# Designing an antibody Fv against ref(2)P-like protein

The target is protein ref(2)P-like from *Anastrepha ludens*, possibly one domain of it.

Target sequence: MTPLKITFANAIRKLNFYIRNRPQDYECLKQQLDYHLFGRRNLPKCELELYWIDQDSDEIYVLNSDDYIVFQYKCGAEGHLFAVPKAVKNEGKET

Starting Fv (VH and VL, each numbered sequentially): VH: EVQLVESGGGLIQPGGSLRLSCAASGLTISDNYMHWVRQAPGKGLEWVSVLTYSGYIDYADSVKGRFTISRNNSKNTLYLQMNSLRAEDTAIYYCARLYKGRFDSWGQGTLVTVSS VL: DIQMTQSPSSVSASVGDRVTITCRASQGVDDYFAWYQQKPGKAPQLLIYAADKLQSGVPPRFSGSGSGTDFTLTITSLQPEDFASYYCQQNDGDSPITFGGGTKVEIK

In silico complex, binder last:
């Protein structure tokens, strides 16, 4: 029953909310973020970059299951993740 | 046109089990945020459970551990398995789709009565 | 959980009357907020979403206002088909979705 604080921010909006039951794994985290941001709120669906701030004030990204496991071990009872829209590269495509 | 049709309600004794079904047409259950919402006779609305297209599931505290939401994608049907039923679970149970924060589609409901 | 306090619990009114229903959230919910109408024996139907936007097909005599914690549904000229129960709903992500206790609009 450990909550997780989420800060979502894009160029226009900033939202803070809690997920009441901290997701046990990375897949569940992605599913809950989808529901809370794009199902319950009227936000345009987008891919997210996720990160947290460590004791040295460094941004530590959560890109996979292992990164989320590290976050869970480090954050303790007061976990806080930041979510921002992933930047979309204009043409200049790179296949 | 969206249609949601609930079934499986009935009279059951406390401690019993029922499974509710919600057959959908005009929307695909596996692409949507699907919910169960209930209403006790003469009372207001109470959210019960959600199953999202991505597979996230959540429950109201009052039913957690006793109710299980699920779906069968090939039948386009949402389910609510209700175990260890109590008198307080007596209600009309609605299937509903949440779209951008609002319930824009509802079934007609199925009545569950839990009584000795 | 976010508690939704809806008032009045009932109101008696005549055709043509202006009816105002209020809903207060126990904490701010921005505009993640909706109103529903429920006629006897029927499922709820969406009236207002995002606090003040009319759902398609809803007559313009219905209007919603408010943000944060205090929200209002107004019917400017009550019609016979408007005698029903009305429910508010918050949809902020901190808690489960919750509804107000309802307001029954009855014929006087």
């Amino acid at each position: 029953m450990t909550p997780l604080k989420i800060t979502f921010a894009n160029a226009i909006r900033k939202l803070n909310f809690y997920i009441r039951n901290r997701p046990q794994d990375y897949e569940c985290l992605k599913q809950q973020l989808d529901y809370h941001l794009f199902g319950r709120r009227n936000l345009p669906k987008c891919e997210l970059e996720l990160y947290w701030i460590d004791q040295d004030s460094d941004e530590i990204y959560v890109l996979n299951s292992d990164d989320y496991i590290v976050f869970q071990y480090k954050c303790g009872a007061e976990g806080h993740l930041f979510a921002v829209p992933k930047a979309v590269k204009n043409e200049g495509k790179e296949t | 046109e969206v249609q949601l049709v609930e079934s499986g309600g009935g009279l059951i004794q406390p401690g019993g089990s029922l499974r509710l079904s919600c057959a959908a047409s005009g929307l695909t259950i596996s692409d949507n945020y699907m919910h169960w919402v209930r209403q006790a006779p003469g009372k207001g609305l109470e959210w019960v459970s959600v199953l999202t297209y991505s597979g996230y599931i959540d429950y109201a505290d009052s039913v957690k551990g006793r109710f299980t939401i699920s779906r069968n994608n090939s039948k386009n049907t949402l389910y609510l398995q209700m175990n260890s039923l109590r008198a307080e679970d007596t209600a009309i149970y609605y299937c509903a789709r949440l779209y951008k924060g609002r319930f824009d589609s509802w079934g007609q409901g199925t009545l569950v009565t839990v009584s000795s | 959980d976010i508690q939704m306090t809806q008032s009045p619990s009932s109101v008696s009114a005549s055709v043509g009357d202006r009816v105002t229903i209020t809903c207060r959230a126990s904490q701010g919910v921005d505009d993640y907020f909706a109103w529903y109408q429920q006629k006897p024996g029927k499922a709820p139907q969406l009236l207002i979403y995002a606090a003040d936007k009319l759902q398609s097909g809803v007559p313009p005599r219905f209007s919603g206002s408010g943000s944060g914690t205090d929200f209002t549904l107004t019917i400017t000229s009550l019609q016979p088909e408007d005698f029903a129960s009305y429910y508010c709903q918050q949809n902020d992500g901190d808690s489960p979705i919750t509804f107000g206790g309802g307001t029954k609009v009855e014929i006087k």

All structures are modelled, and every binding outcome is a prediction drawn from them, not a measurement.

## Step 1

Is the variant with phenylalanine in place of VL Tyr32 predicted to out-bind the starting design?

Result: Yes, and it becomes the working design. The ring loses its hydrogen bond to target Arg13 but packs against Arg13 and Leu15 as well as Arg41. This patch seems to prefer nonpolar contact to a hydroxyl.

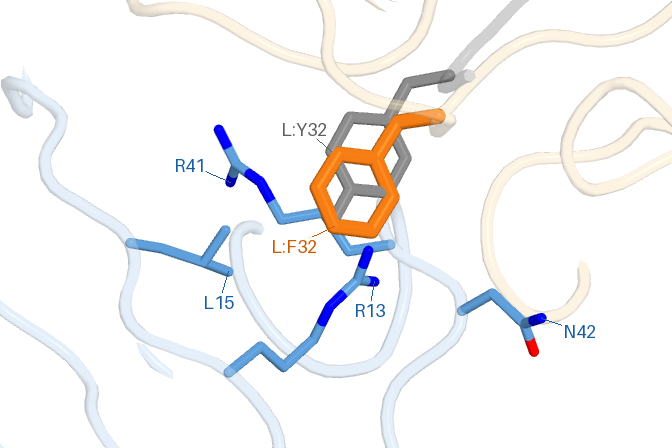
VL Tyr32 (gray) becomes phenylalanine (orange) near target Arg13, Leu15 and Arg41 (blue). Here and below, any dashes link polar atoms that lie close in one sampled model; the description keeps to bonds found in a majority of the models.

## Step 2

Is methionine in place of VL Pro96 likely to hurt the interaction?

Result: No, predicted binding stays about the same, and the working design stands. Either residue only grazes target Arg20 and Arg40.

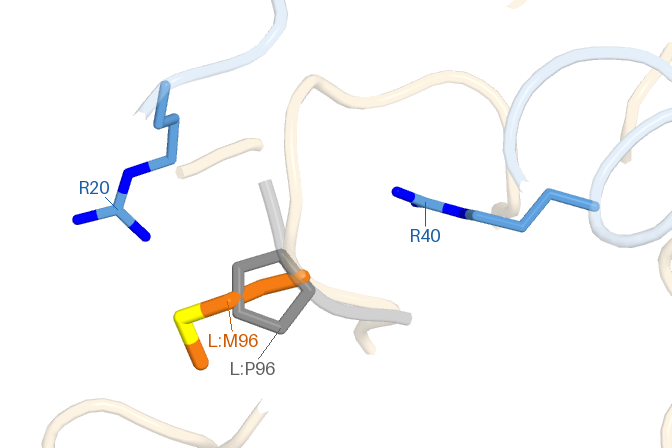
Methionine replaces VL Pro96 near target Arg20 and Arg40.

## Step 3

Do isoleucine in place of VH Thr52 and asparagine in place of VH Tyr56 make a poorer predicted binder?

Result: Yes, so both are dropped. Isoleucine adds packing on target Gln31. Asparagine hydrogen-bonds to Gln31 and Gln32, which may not repay the lost ring contact with target Tyr35.

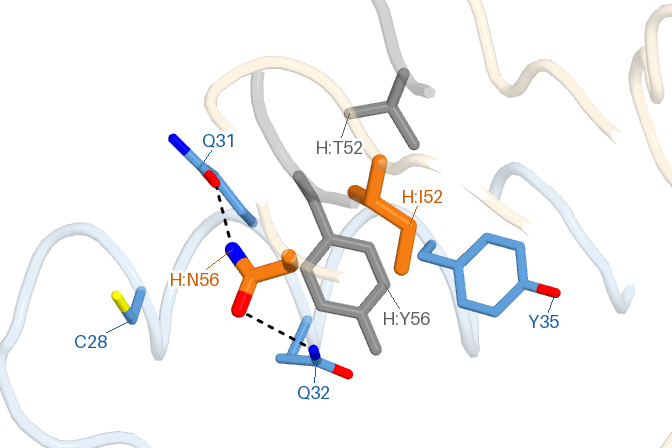
New VH Ile52 and Asn56 appear with target Gln31, Gln32 and Tyr35.

## Step 4

Can phenylalanine in place of VH Tyr33, with tyrosine, leucine and aspartate in place of VL Asp31, Phe32 and Gly93, improve predicted binding?

Result: No, it falls far short. The hydrogen bond from VH 33 to target Asp34 disappears, as do the Arg13 salt bridge and packing on Arg13 and Leu15. New contacts from VL Asp93 apparently cannot compensate.

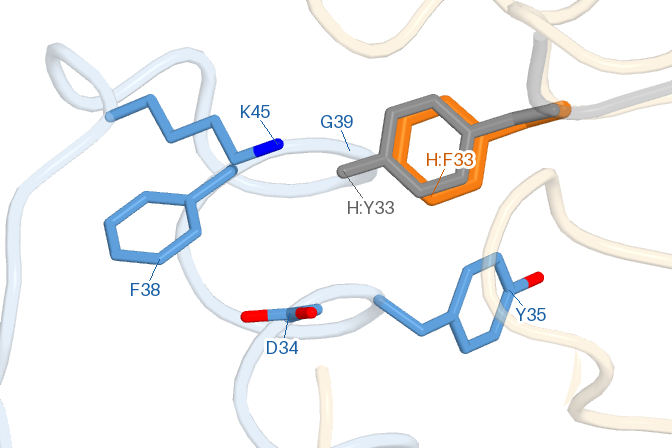
Phenylalanine replaces VH Tyr33 near target Asp34 and Tyr35.

## Step 5

Are asparagine in place of VH Ser54 and methionine in place of VL Pro96 likely to hurt?

Result: No, they are predicted to help, and both are kept. Their own contacts are unchanged, but VL Asp92 and Ser95 gain hydrogen bonds to target Arg41 and Arg20, respectively. Methionine alone ties in step 2, pointing to asparagine or the pairing.

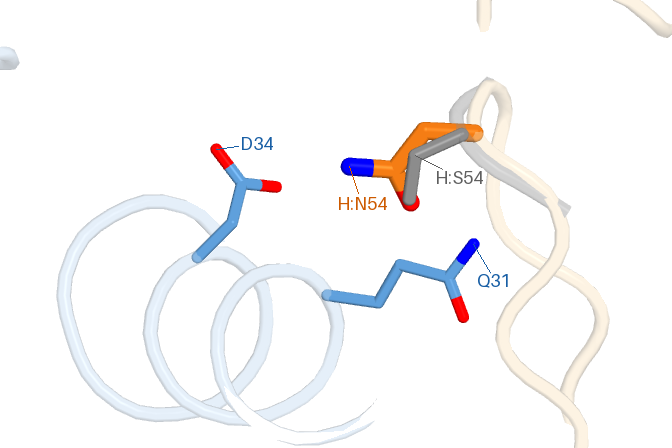
Asparagine replaces VH Ser54 near target Gln31 and Asp34.

## Step 6

Do serines in place of VH Tyr53 and VL Asp94 make a poorer predicted binder?

Result: Yes, and neither stays. VL 94 shifts from target Tyr18 to Phe17. The likelier cost is at VH 53, where the short serine loses tyrosine's hydrogen bonds to target Asp34 and Lys45.

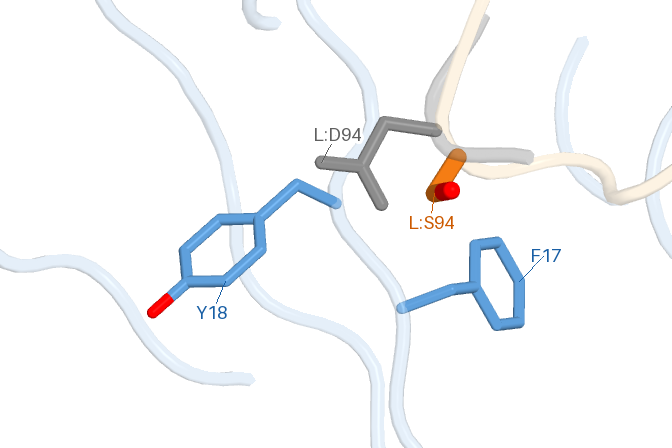
Serine replaces VL Asp94 near target Phe17 and Tyr18.

## Step 7

Can glycine and serine in place of VH Tyr99 and Arg102, with leucine and aspartate in place of VL Phe33 and Ser95, improve predicted binding?

Result: Yes, and all four join the working design. Of these, only aspartate steadily touches the target, adding a salt bridge to Arg20 and a hydrogen bond to His36. That charge pairing plausibly helps, though no variant isolates it.

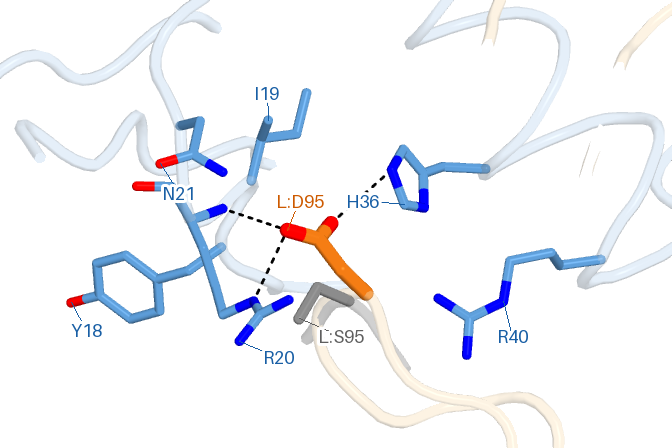
Aspartate replaces VL Ser95 near target Arg20 and His36.

## Step 8

Are aspartate and tyrosine in place of VH Asn54 and Gly55, with threonine and arginine in place of VL Asp92 and Ile97, likely to hurt?

Result: Yes, predicted binding weakens. VH Asp54 sits near target Asp34, and VL Arg97 near target Arg40, so like charges may repel. Threonine also gives up the salt bridge to Arg41.

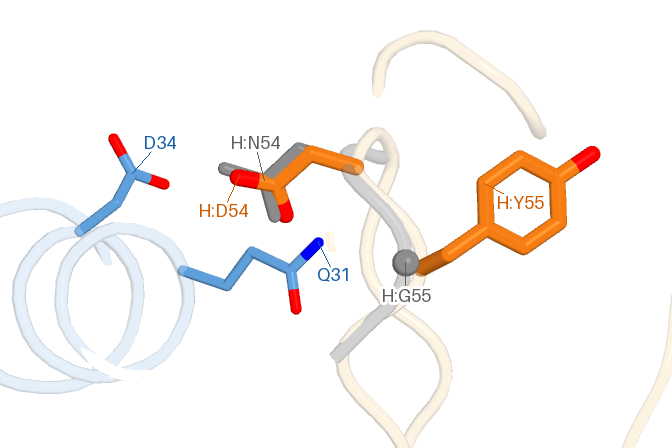
New VH Asp54 and Tyr55 appear with target Gln31 and Asp34.

## Step 9

Do leucine in place of VH Val50 and tyrosine in place of VL Met96 make a poorer predicted binder?

Result: No, a roughly equivalent one, which is not kept. Leucine preserves packing on target Tyr35, while tyrosine trades a backbone hydrogen bond to Arg40 for a bond to Arg20.

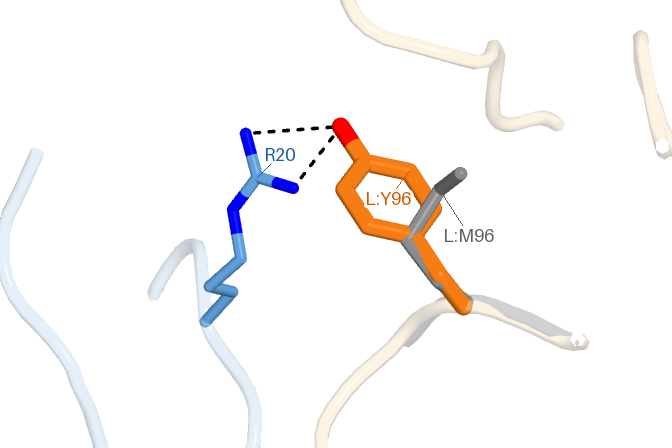
Tyrosine replaces VL Met96 near target Arg20.

## Step 10

Can arginine in place of VH Tyr33 and lysine in place of VL Gly93 beat the working design?

Result: No, predicted binding falls short. Arginine forms a salt bridge with target Asp34 but stops packing on Tyr35, and lysine loses glycine's backbone bond to Arg40. The charge pair seems insufficient compensation.

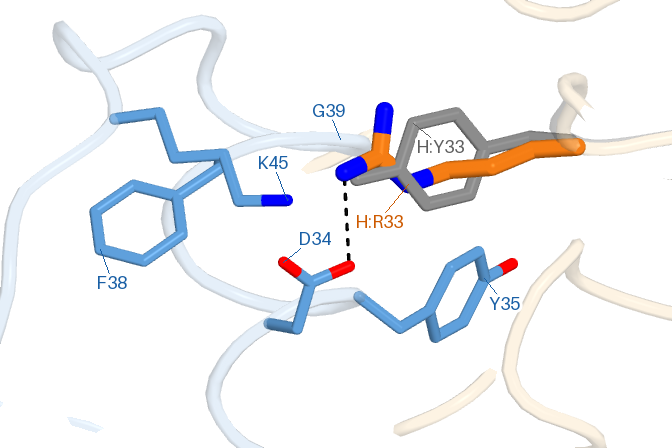
Arginine replaces VH Tyr33 near target Asp34 and Tyr35.

## Step 11

Are phenylalanine in place of VH Gly55 and glycine in place of VL Asn91 likely to hurt?

Result: No, predicted binding holds about level, and the working design stands. VH 55 still only brushes target Gln31. Glycine loses asparagine's hydrogen bonds to Arg40; the contacts do not explain why this is tolerated.

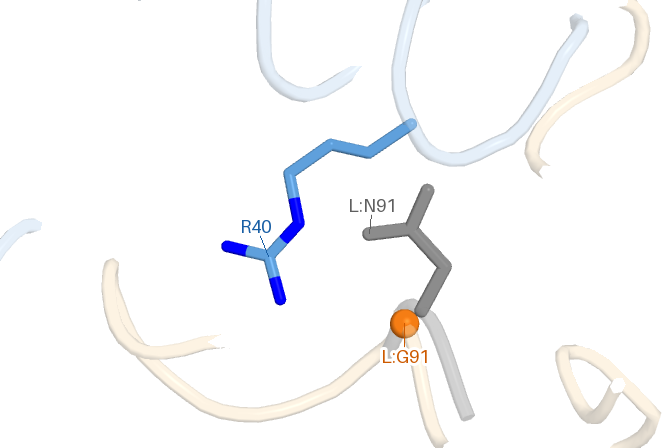
Glycine replaces VL Asn91 near target Arg40.

## Step 12

Does glutamate in place of VH Val50 make a poorer predicted binder?

Result: Yes, so valine stays. Glutamate keeps the packing on target Tyr35 and adds a hydrogen bond, but burying a charge there probably costs more than the bond returns.

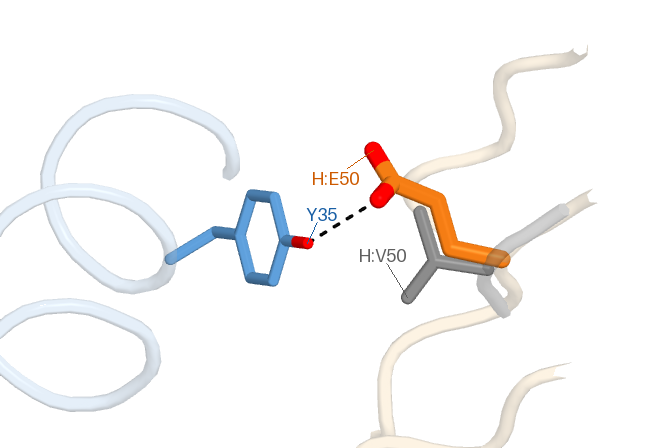
Glutamate replaces VH Val50 near target Tyr35.

## Step 13

Can serine and glutamate in place of VL Asp92 and Asp95 improve predicted binding?

Result: No, the variant roughly ties and is set aside. Salt bridges to target Arg41 and Arg20 vanish, perhaps offset by the longer glutamate reaching Ile19 and the Asn21 backbone.

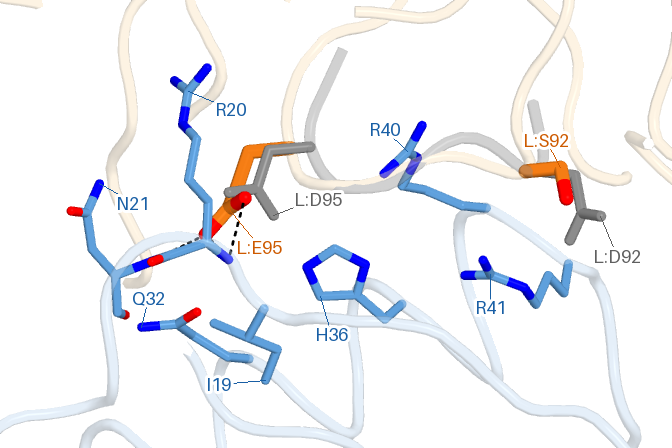
New VL Ser92 and Glu95 appear with target Arg20, Asn21 and Arg41.

## Step 14

Are tryptophan and valine in place of VH Tyr33 and Tyr53 likely to hurt?

Result: Yes, predicted binding drops. Tryptophan still packs against target Tyr35 and Gly39, but valine makes no lasting contact. Losing the tyrosines' hydrogen bonds to Asp34 and Lys45 is the likely cost.

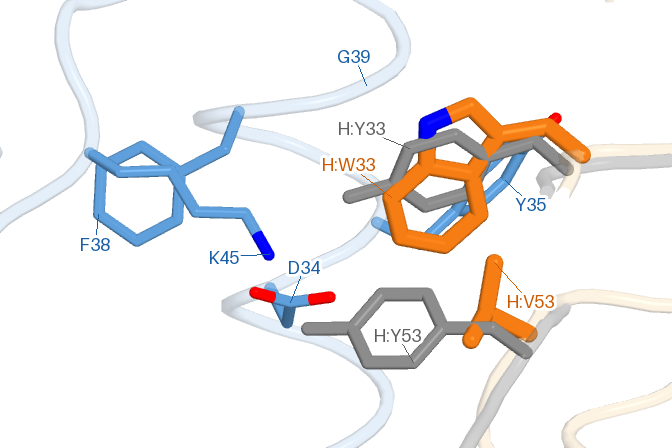
New VH Trp33 and Val53 appear with target Asp34, Tyr35 and Lys45.

## Step 15

Do tryptophan and arginine in place of VH Val50 and Tyr53 make a poorer predicted binder?

Result: Yes, a far poorer one. Tyrosine bonds to both target Asp34 and Lys45, whereas arginine pairs with the first and probably repels the second. Tryptophan reaches target His36 but may crowd the site.

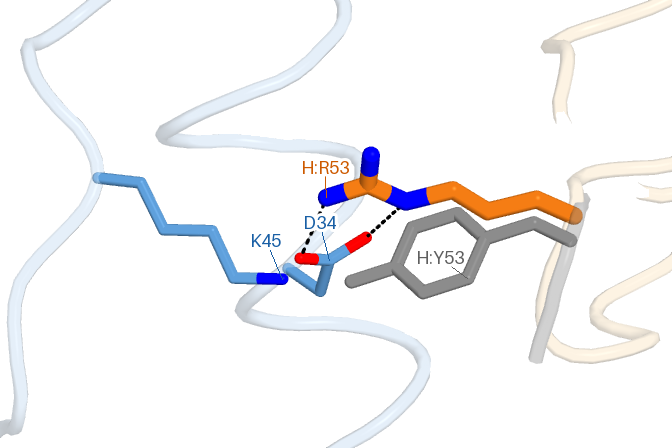
Arginine replaces VH Tyr53 near target Asp34 and Lys45.

## Step 16

Can serine in place of VH Tyr56 and glutamate in place of VL Phe32 beat the working design?

Result: No, predicted binding falls far short. Serine hydrogen-bonds to target Gln32 and glutamate pairs with Arg13, but the rings' packing on Tyr35, Arg13 and Leu15 is gone. Polar contacts seem a poor substitute.

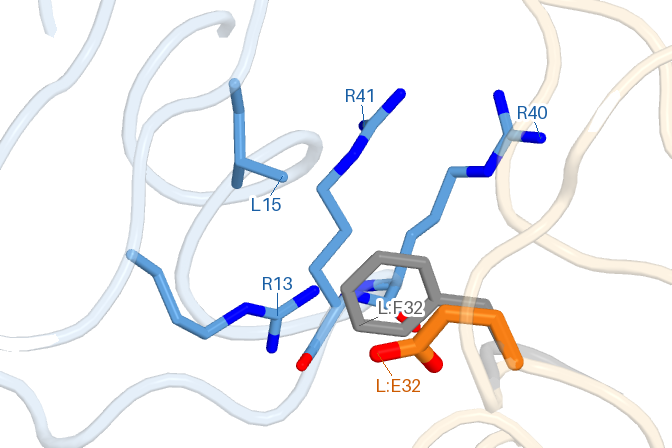
Glutamate replaces VL Phe32 near target Arg13, Leu15 and Arg41.

## Step 17

Are asparagine and valine in place of VH Gly55 and Leu98, with glutamate and glutamine in place of VL Asp31 and Asn91, likely to hurt?

Result: Yes, predicted binding drops sharply. Asparagine hardly meets the target, glutamate keeps the Arg13 salt bridge, and glutamine still bonds to Arg40. However, VH 98 and VL 91 both stop packing on target Arg40, which may explain the loss.

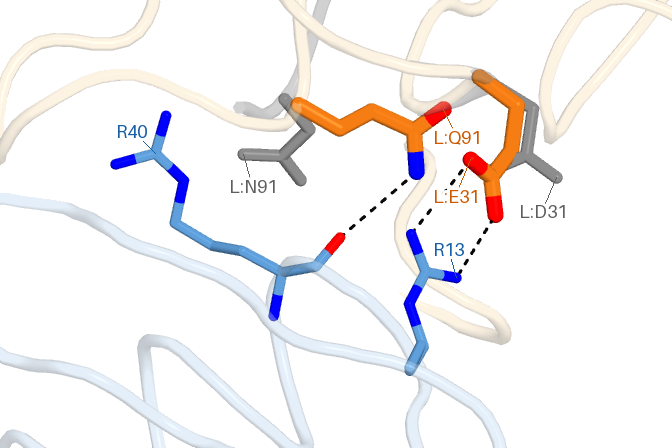
New VL Glu31 and Gln91 appear with target Arg13 and Arg40.

## Step 18

Does methionine in place of VH Tyr53, with glutamate, serine and glutamate in place of VL Asp30, Phe32 and Gly93, make a poorer predicted binder?

Result: Yes, far poorer. VL Glu30 gains salt bridges to target Arg13 and Arg41. These are apparently outweighed by the loss of tyrosine's hydrogen bonds, phenylalanine's packing and glycine's backbone bond to Arg40.

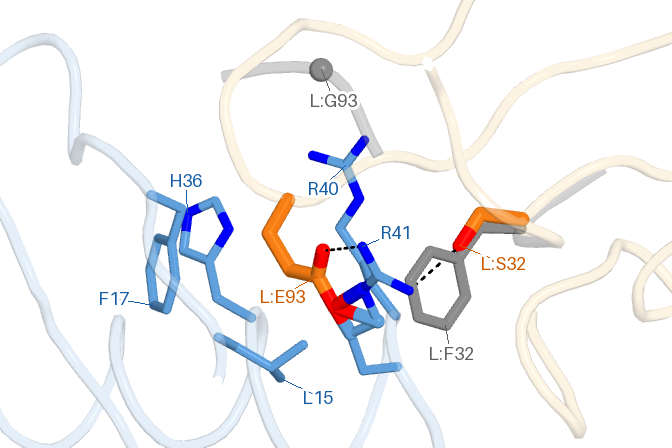
New VL Ser32 and Glu93 appear with target Leu15, Arg40 and Arg41, with the old binder laid onto the new pose.

## The final design

The best design comes from step 7 and is predicted to bind far better than the start. It carries VH Asn54, Gly99 and Ser102, and VL Phe32, Leu33, Asp95 and Met96.

Final sequence: VH: EVQLVESGGGLIQPGGSLRLSCAASGLTISDNYMHWVRQAPGKGLEWVSVLTYNGYIDYADSVKGRFTISRNNSKNTLYLQMNSLRAEDTAIYYCARLGKGSFDSWGQGTLVTVSS VL: DIQMTQSPSSVSASVGDRVTITCRASQGVDDFLAWYQQKPGKAPQLLIYAADKLQSGVPPRFSGSGSGTDFTLTITSLQPEDFASYYCQQNDGDDMITFGGGTKVEIK

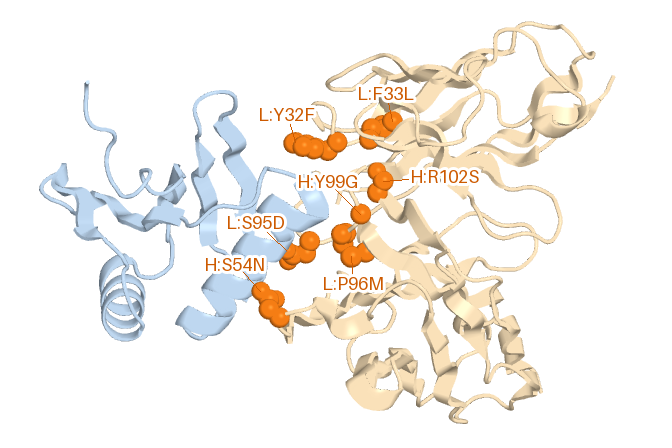
The final complex shows the target in pale blue, the binder in pale orange and changed side chains as orange spheres.

## What this target wants

Along the target helix bearing Asp34 and Tyr35, the predictions favor tyrosines at VH 33, 53 and 56: all three pack, and the first two also hydrogen-bond. Valine or leucine suits VH 50, and neutral asparagine suits VH 54.

Around the target's arginines, they favor phenylalanine at VL 32 against Arg13, Leu15 and Arg41, leucine at VH 98 against Arg40, and glycine at VL 93. Acidic side chains suit VL 31 and 95, facing Arg13 and Arg20.

They argue against a charge at VH 50, like charges near target Asp34, Arg40 or Lys45, and trading aromatic packing for polar contacts. The evidence is most direct at VL 32 and VH 50; the other preferences are inferred from grouped replacements.